Side-chain changes in a nanobody designed against a hydrogenase maturation protease

The target was a hydrogenase maturation protease from the TACK group of archaea, possibly one domain of the full protein. Its site combined an exposed strand, neighbouring loops and helices, and mixed hydrophobic with largely acidic side chains. All structures, and all gains or losses in binding, were computational estimates rather than measurements.

Target: MRILVAGVGNRLRRDDGFGPRVVDLLSELSLPENVELRDVGTAGLTIATDLSDYDAAIFLDTMDVEGEPGRLYKAEVEIGETVDDVGELARMTLHEVGLEGLLRFSSAIGTLPPKVILIGCKPKVLSAGIGLSPEVEMAAERAVDMVLDTLRGLRREDRE

Starting nanobody: QVQLVESGGGSVQAGGSLRLSCAASGSFLSVLAMGWYRQAPGKQRELVAAIDSRGITEYADFVKGRFTISRDNAKNTVYLQMNSLKPEDTAVYYCKALIITYGETNILRYYWGQGTQVTVSS

Numbering is sequential along each chain, not by an antibody scheme. Initially, the binder's CDR3 ran along target residues Y73 to I79 and reached the helical E100 and R104. CDR1 and CDR2 met the target loop at D64 and V65, while the framework covered target V83, D84, R91 and M92. All changes below were in the binder.

Round 1. The predicted verdict on Y102A+Y110I was reduced binding. In CDR3, A102 lost the tyrosine's contact with target Y73. I110 still touched target I79 but gave up R104 and the hydrogen bond to E100. The pose shifted and framework contacts with target V83 and D84 were lost, suggesting that one or both rings had helped seat the binder. The starting sequence remained the working design.

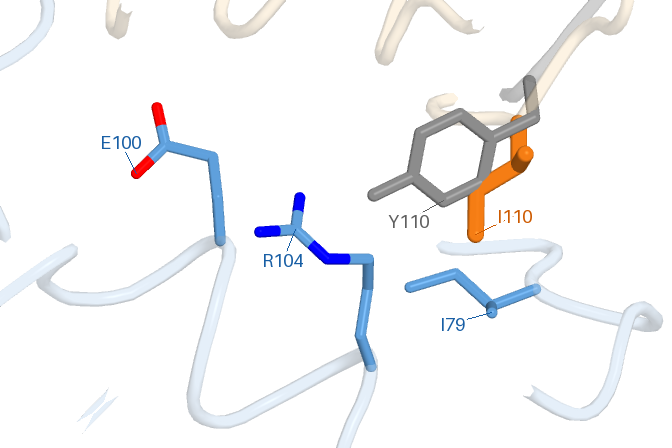
Y110I beside target I79, E100 and R104, with the old side chain gray, the new one orange and target residues blue. Each close-up shows one of several predicted models, with close polar atoms joined by dashes; some don't hold up in repeat predictions, and the text doesn't count them.

Round 2. Judged against the working design, D52N+L98F+T105E+Y110F conferred improved predicted binding. CDR2 position 52 had no steady contact before or after. In CDR3, F98 lay against target E100 as leucine had, E105 lost contact with target E76, and F110 kept I79 and R104 without hydrogen bonding to E100. These contacts did not explain the gain. All four changes were carried forward.

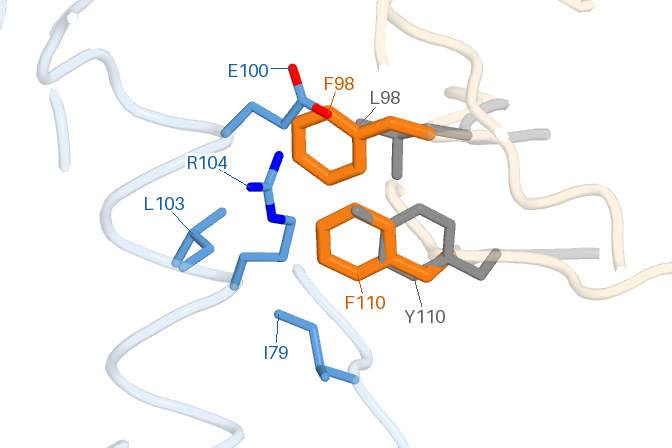
Y110F and L98F with target I79, E100, L103 and R104.

Round 3. I107G+R109T in the binder produced much looser predicted binding than the working design. G107 lost isoleucine's contact with target E78, and T109 traded a salt bridge with E78 for a hydrogen bond to its backbone. Binder N106 also lost its backbone pairing with target E76. Flexible glycine may have loosened this stretch of CDR3, outweighing contacts gained elsewhere. Neither change was kept.

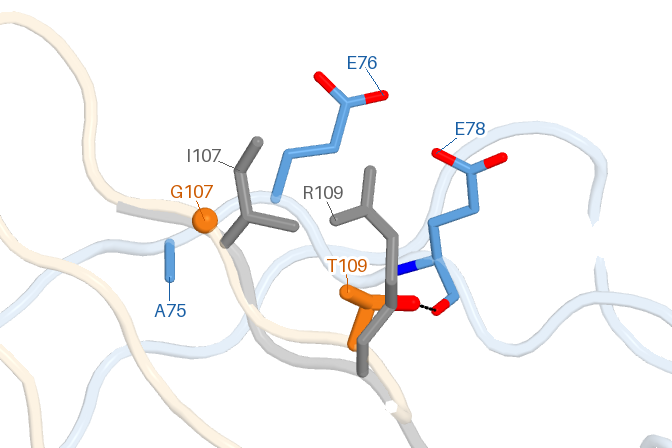
R109T and I107G with target A75, E76 and E78.

Round 4. The A33S+E105T variant was set against the working design, and its predicted binding was superior. In CDR1, alanine had only grazed target E100, whereas serine hydrogen bonded to it. Restoring T105 recovered contact with target E76 and removed a negative charge near that acid. Binder K96 also gained a salt bridge with target D84. Either change could have helped, and both were adopted.

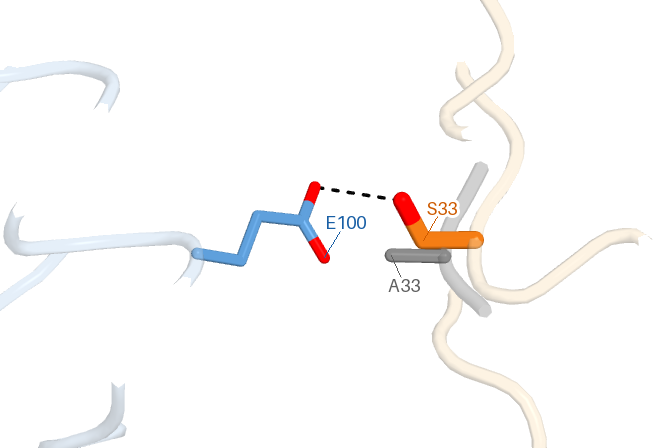
A33S with target E100.

Round 5. For F98L+Y102P, the predicted verdict was greatly reduced binding. F98 now spanned target I79 and E100, but leucine reached only E100, and the hydrogen bond from binder S33 disappeared. Y102 had been touching the target only lightly, so any harm from proline may have come through the shape of CDR3. The working design was retained.

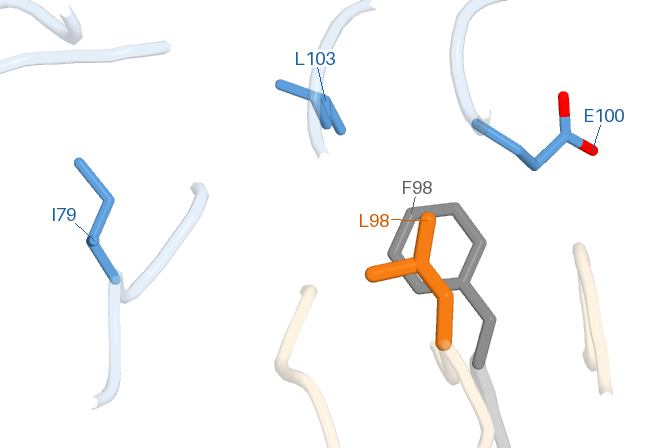
F98L with target I79, E100 and L103.

Round 6. Against the working design, Y102W+L108F conferred diminished predicted binding. W102 settled against target V65, R71 and Y73. F108 kept its contact with V77 and backbone pairing with E76 and E78, and added target M63 and L103. However, binder I100 lost target A75 and binder F110 lost E100, so the larger rings may have displaced their neighbours. The variant was discarded.

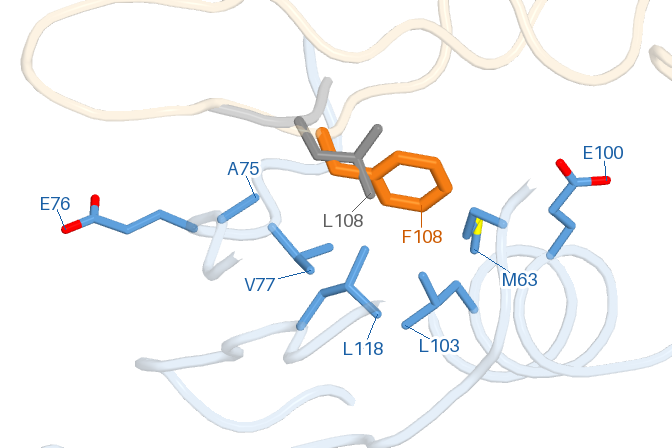
L108F among target M63, V77, L103 and L118.

Round 7. S33A+F98L produced looser predicted binding than the working design. A33 touched target E100 but could not hydrogen bond through its side chain, and L98 again fell short of target I79. Binder F110 also lost E100. This supported the value of S33, F98 or both, without separating them, and both stayed.

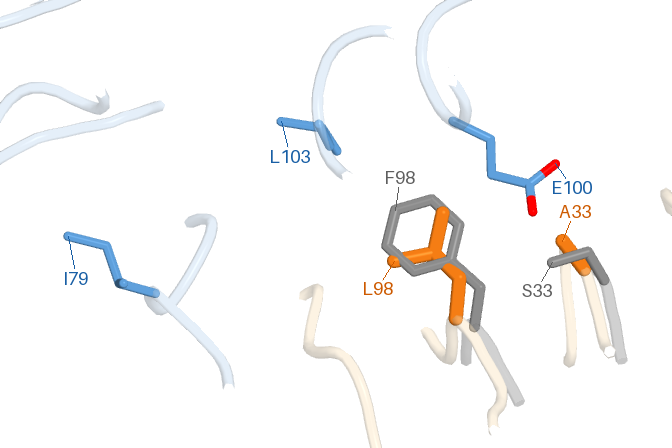
F98L and S33A with target I79, E100 and L103.

Round 8. When the L108I+R109M variant was set against the working design, its predicted binding was far inferior. I108 kept the backbone pairing but moved from target V77 to A75 and L118, while binder I100 lost A75. M109 lay against target E78 without a salt bridge. Altered branching at 108 and lost charge at 109 were both plausible causes. Neither change was adopted.

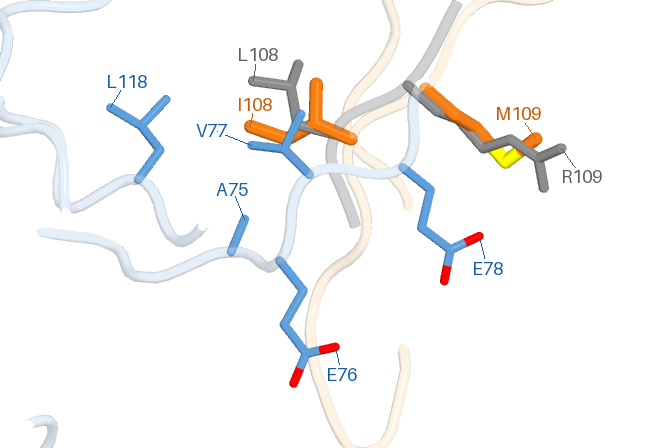
L108I and R109M with target A75, V77, E78 and L118.

Round 9. The predicted verdict on S30P+S33K+I100L+F110W was sharply reduced binding. P30 kept contact with target V65. K33 formed a salt bridge with target E100 but sat near the like-charged R104, which may have offset the benefit. L100 lost target A75, and W110 hydrogen bonded to E100 while giving up I79 and R104. The working design stood.

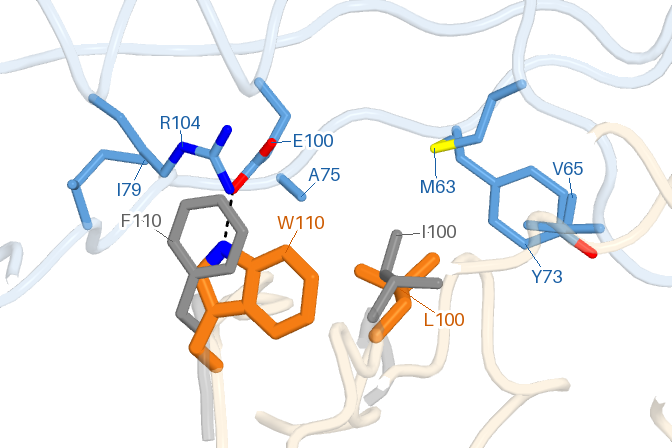
F110W and I100L with target Y73, A75, I79, E100 and R104.

Round 10. Judged against the working design, L29F+F110Y conferred improved predicted binding. CDR1 position 29 made no steady contact with either side chain. Y110 kept phenylalanine's contacts with target I79, E100 and R104 and restored the hydrogen bond to E100. That hydroxyl was the clearest explanation, although an indirect contribution from F29 remained possible. Both changes were carried forward.

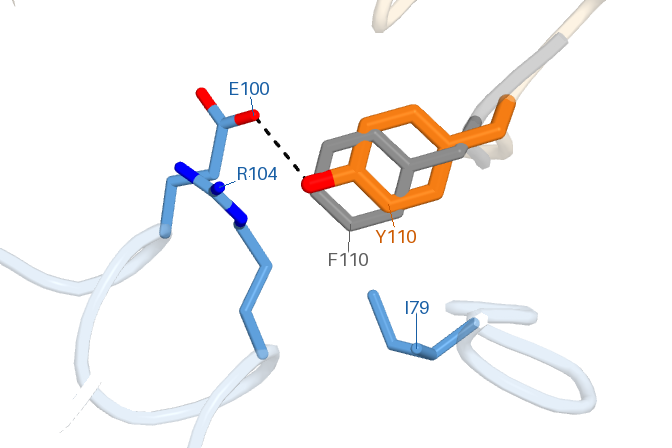
F110Y with target I79, E100 and R104.

Round 11. F98L+Y102F+T105D+Y110F produced much looser predicted binding than the working design. L98 lost target I79, F102 lost target Y73, and F110 lost both its contact and its hydrogen bond with target E100. D105 placed a negative charge near target E76, where repulsion was likely. The framework salt bridge from D61 to target R91 also disappeared. None of the changes was kept.

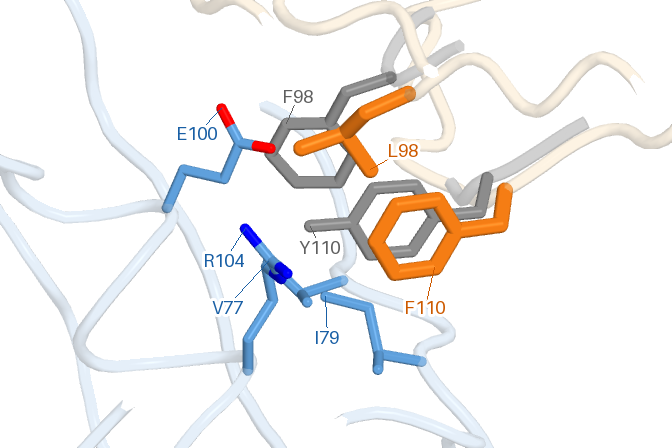
Y110F and F98L with target V77, I79, E100 and R104.

Round 12. The S33L+Y110W variant was compared with the working design, and its predicted binding was far inferior. L33 touched target E100 and R104, while W110 retained only R104. Neither position now hydrogen bonded to E100, probably leaving that carboxylate short of polar partners. As in round 9, tryptophan lost target I79. The variant was set aside.

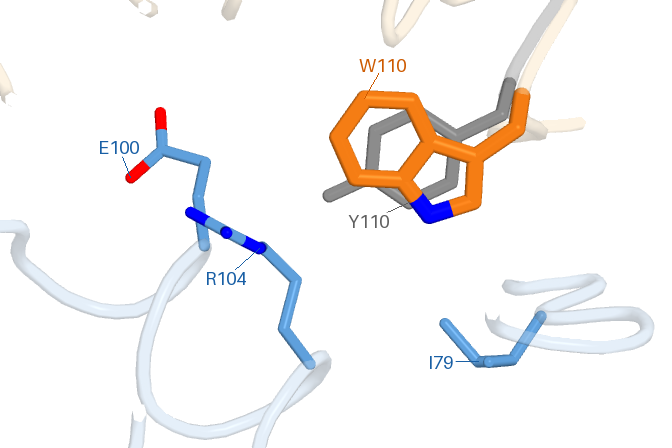
Y110W with target I79, E100 and R104.

Round 13. The predicted verdict on S30T+Y102R+I107L+R109I was greatly reduced binding. T30 gained a hydrogen bond to the backbone of target D64, and L107 and I109 still touched target E78. R102 lost target Y73, however, and binder L32 lost target M63. Removing the charge at 109 from this acidic surface may also have mattered, although R109 had no salt bridge in this working design, which was retained.

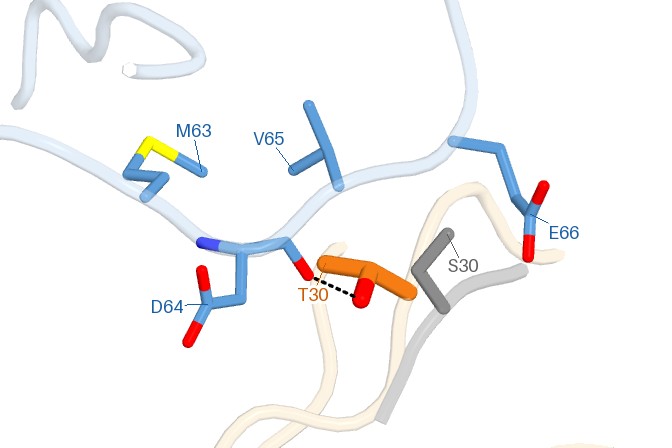
S30T with target M63, D64, V65 and E66.

Round 14. Judged against the working design, N52L+S53N+Y102M+L108D conferred greatly diminished predicted binding. No reliable pose emerged, so new contacts could not be assigned. Previously, the two CDR2 positions had made little or no contact, Y102 had touched target Y73, and L108 had rested on target V77. An aspartate facing that valine, between target E76 and E78, was a plausible but unproven cause. Nothing was carried forward.

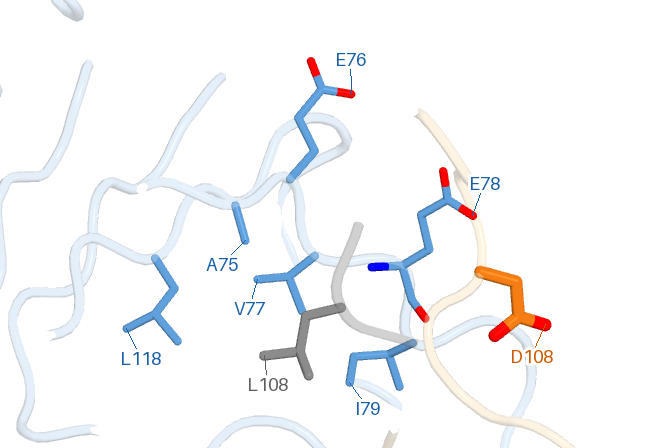
L108D laid onto the earlier design's pose, with target E76, V77 and E78.

Round 15. S53K+N106D+I107Y+Y110Q produced much looser predicted binding than the working design. K53 gained a salt bridge with target E66 and a hydrogen bond to the D64 backbone, and Y107 added contact with target E76. But D106, lacking asparagine's amide donor, lost the hydrogen bond to the backbone of target K74. Q110 only grazed I79 and left E100 and R104. These losses apparently dominated, and the variant was dropped.

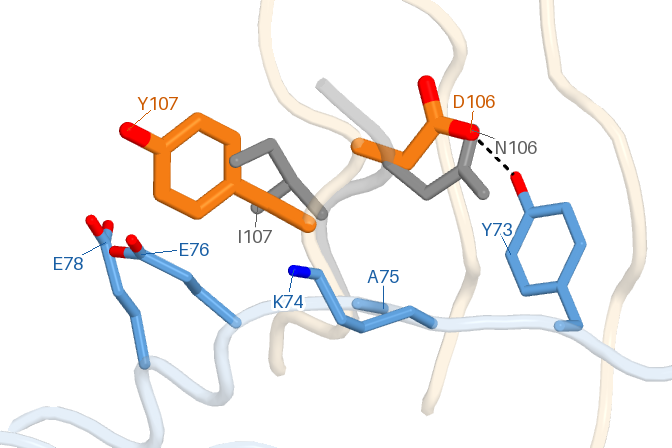
N106D and I107Y with target K74, A75, E76 and E78.

Round 16. The S33N+I56R+Y102W+N106K variant was set against the working design, and its predicted binding was far inferior. In CDR2, R56 created a salt bridge with target E96 where isoleucine had made no steady contact. However, N33 lost the hydrogen bond to target E100, K106 lost that to the K74 backbone, and W102 left target Y73. The new ion pair apparently could not compensate, and the working design was retained.

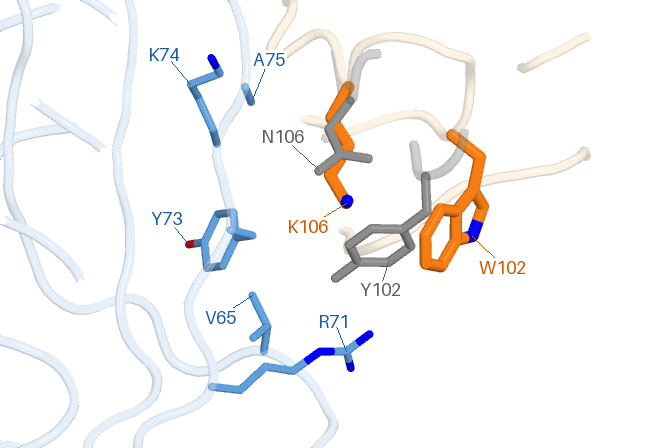
N106K and Y102W with target R71, Y73, K74 and A75.

The best design overall was that of round 10, which differed from the start by L29F+A33S+D52N+L98F. It had a confidently modelled interface and far better predicted binding than the starting nanobody.

Final nanobody: QVQLVESGGGSVQAGGSLRLSCAASGSFFSVLSMGWYRQAPGKQRELVAAINSRGITEYADFVKGRFTISRDNAKNTVYLQMNSLKPEDTAVYYCKAFIITYGETNILRYYWGQGTQVTVSS

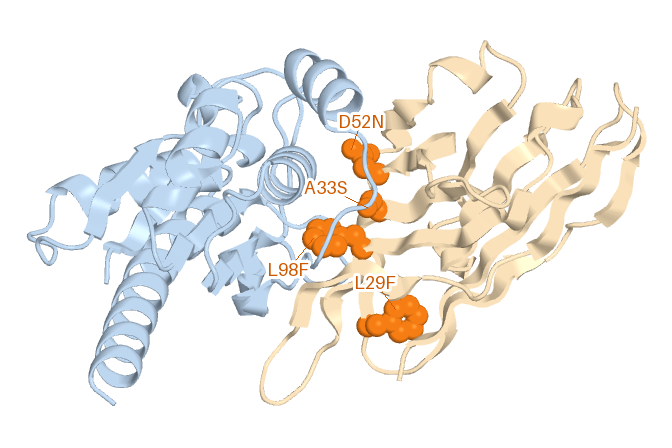
The final complex, with the target pale blue, the binder pale orange and side chains that differ from the start shown as orange spheres.

The predictions favored a binder whose CDR3 paired with the target backbone at E76 and E78. Along this stretch they favored asparagine at 106 to hydrogen bond to the K74 backbone, leucine at 108 against V77, and I107 and R109 beside E78. Around target I79, E100 and R104, they favored a small hydroxyl at binder position 33, phenylalanine at 98 and tyrosine at 110, combining ring contacts with neutral hydrogen bond donors. Binder I100 against target A75 and Y102 against Y73 completed the CDR3 surface. Framework Y37, R45, L47 and D61, with E58 of CDR2, held the remaining site but were never varied.

The predictions disfavored long side chains at 33, tryptophan or nonaromatic residues at 110, and replacement of Y102, N106, L108 or R109. Acids near target E76 also appeared best avoided, and new salt bridges did not rescue variants that lost established contacts. Because every round combined changes, these preferences were inferences from recurring patterns rather than isolated effects.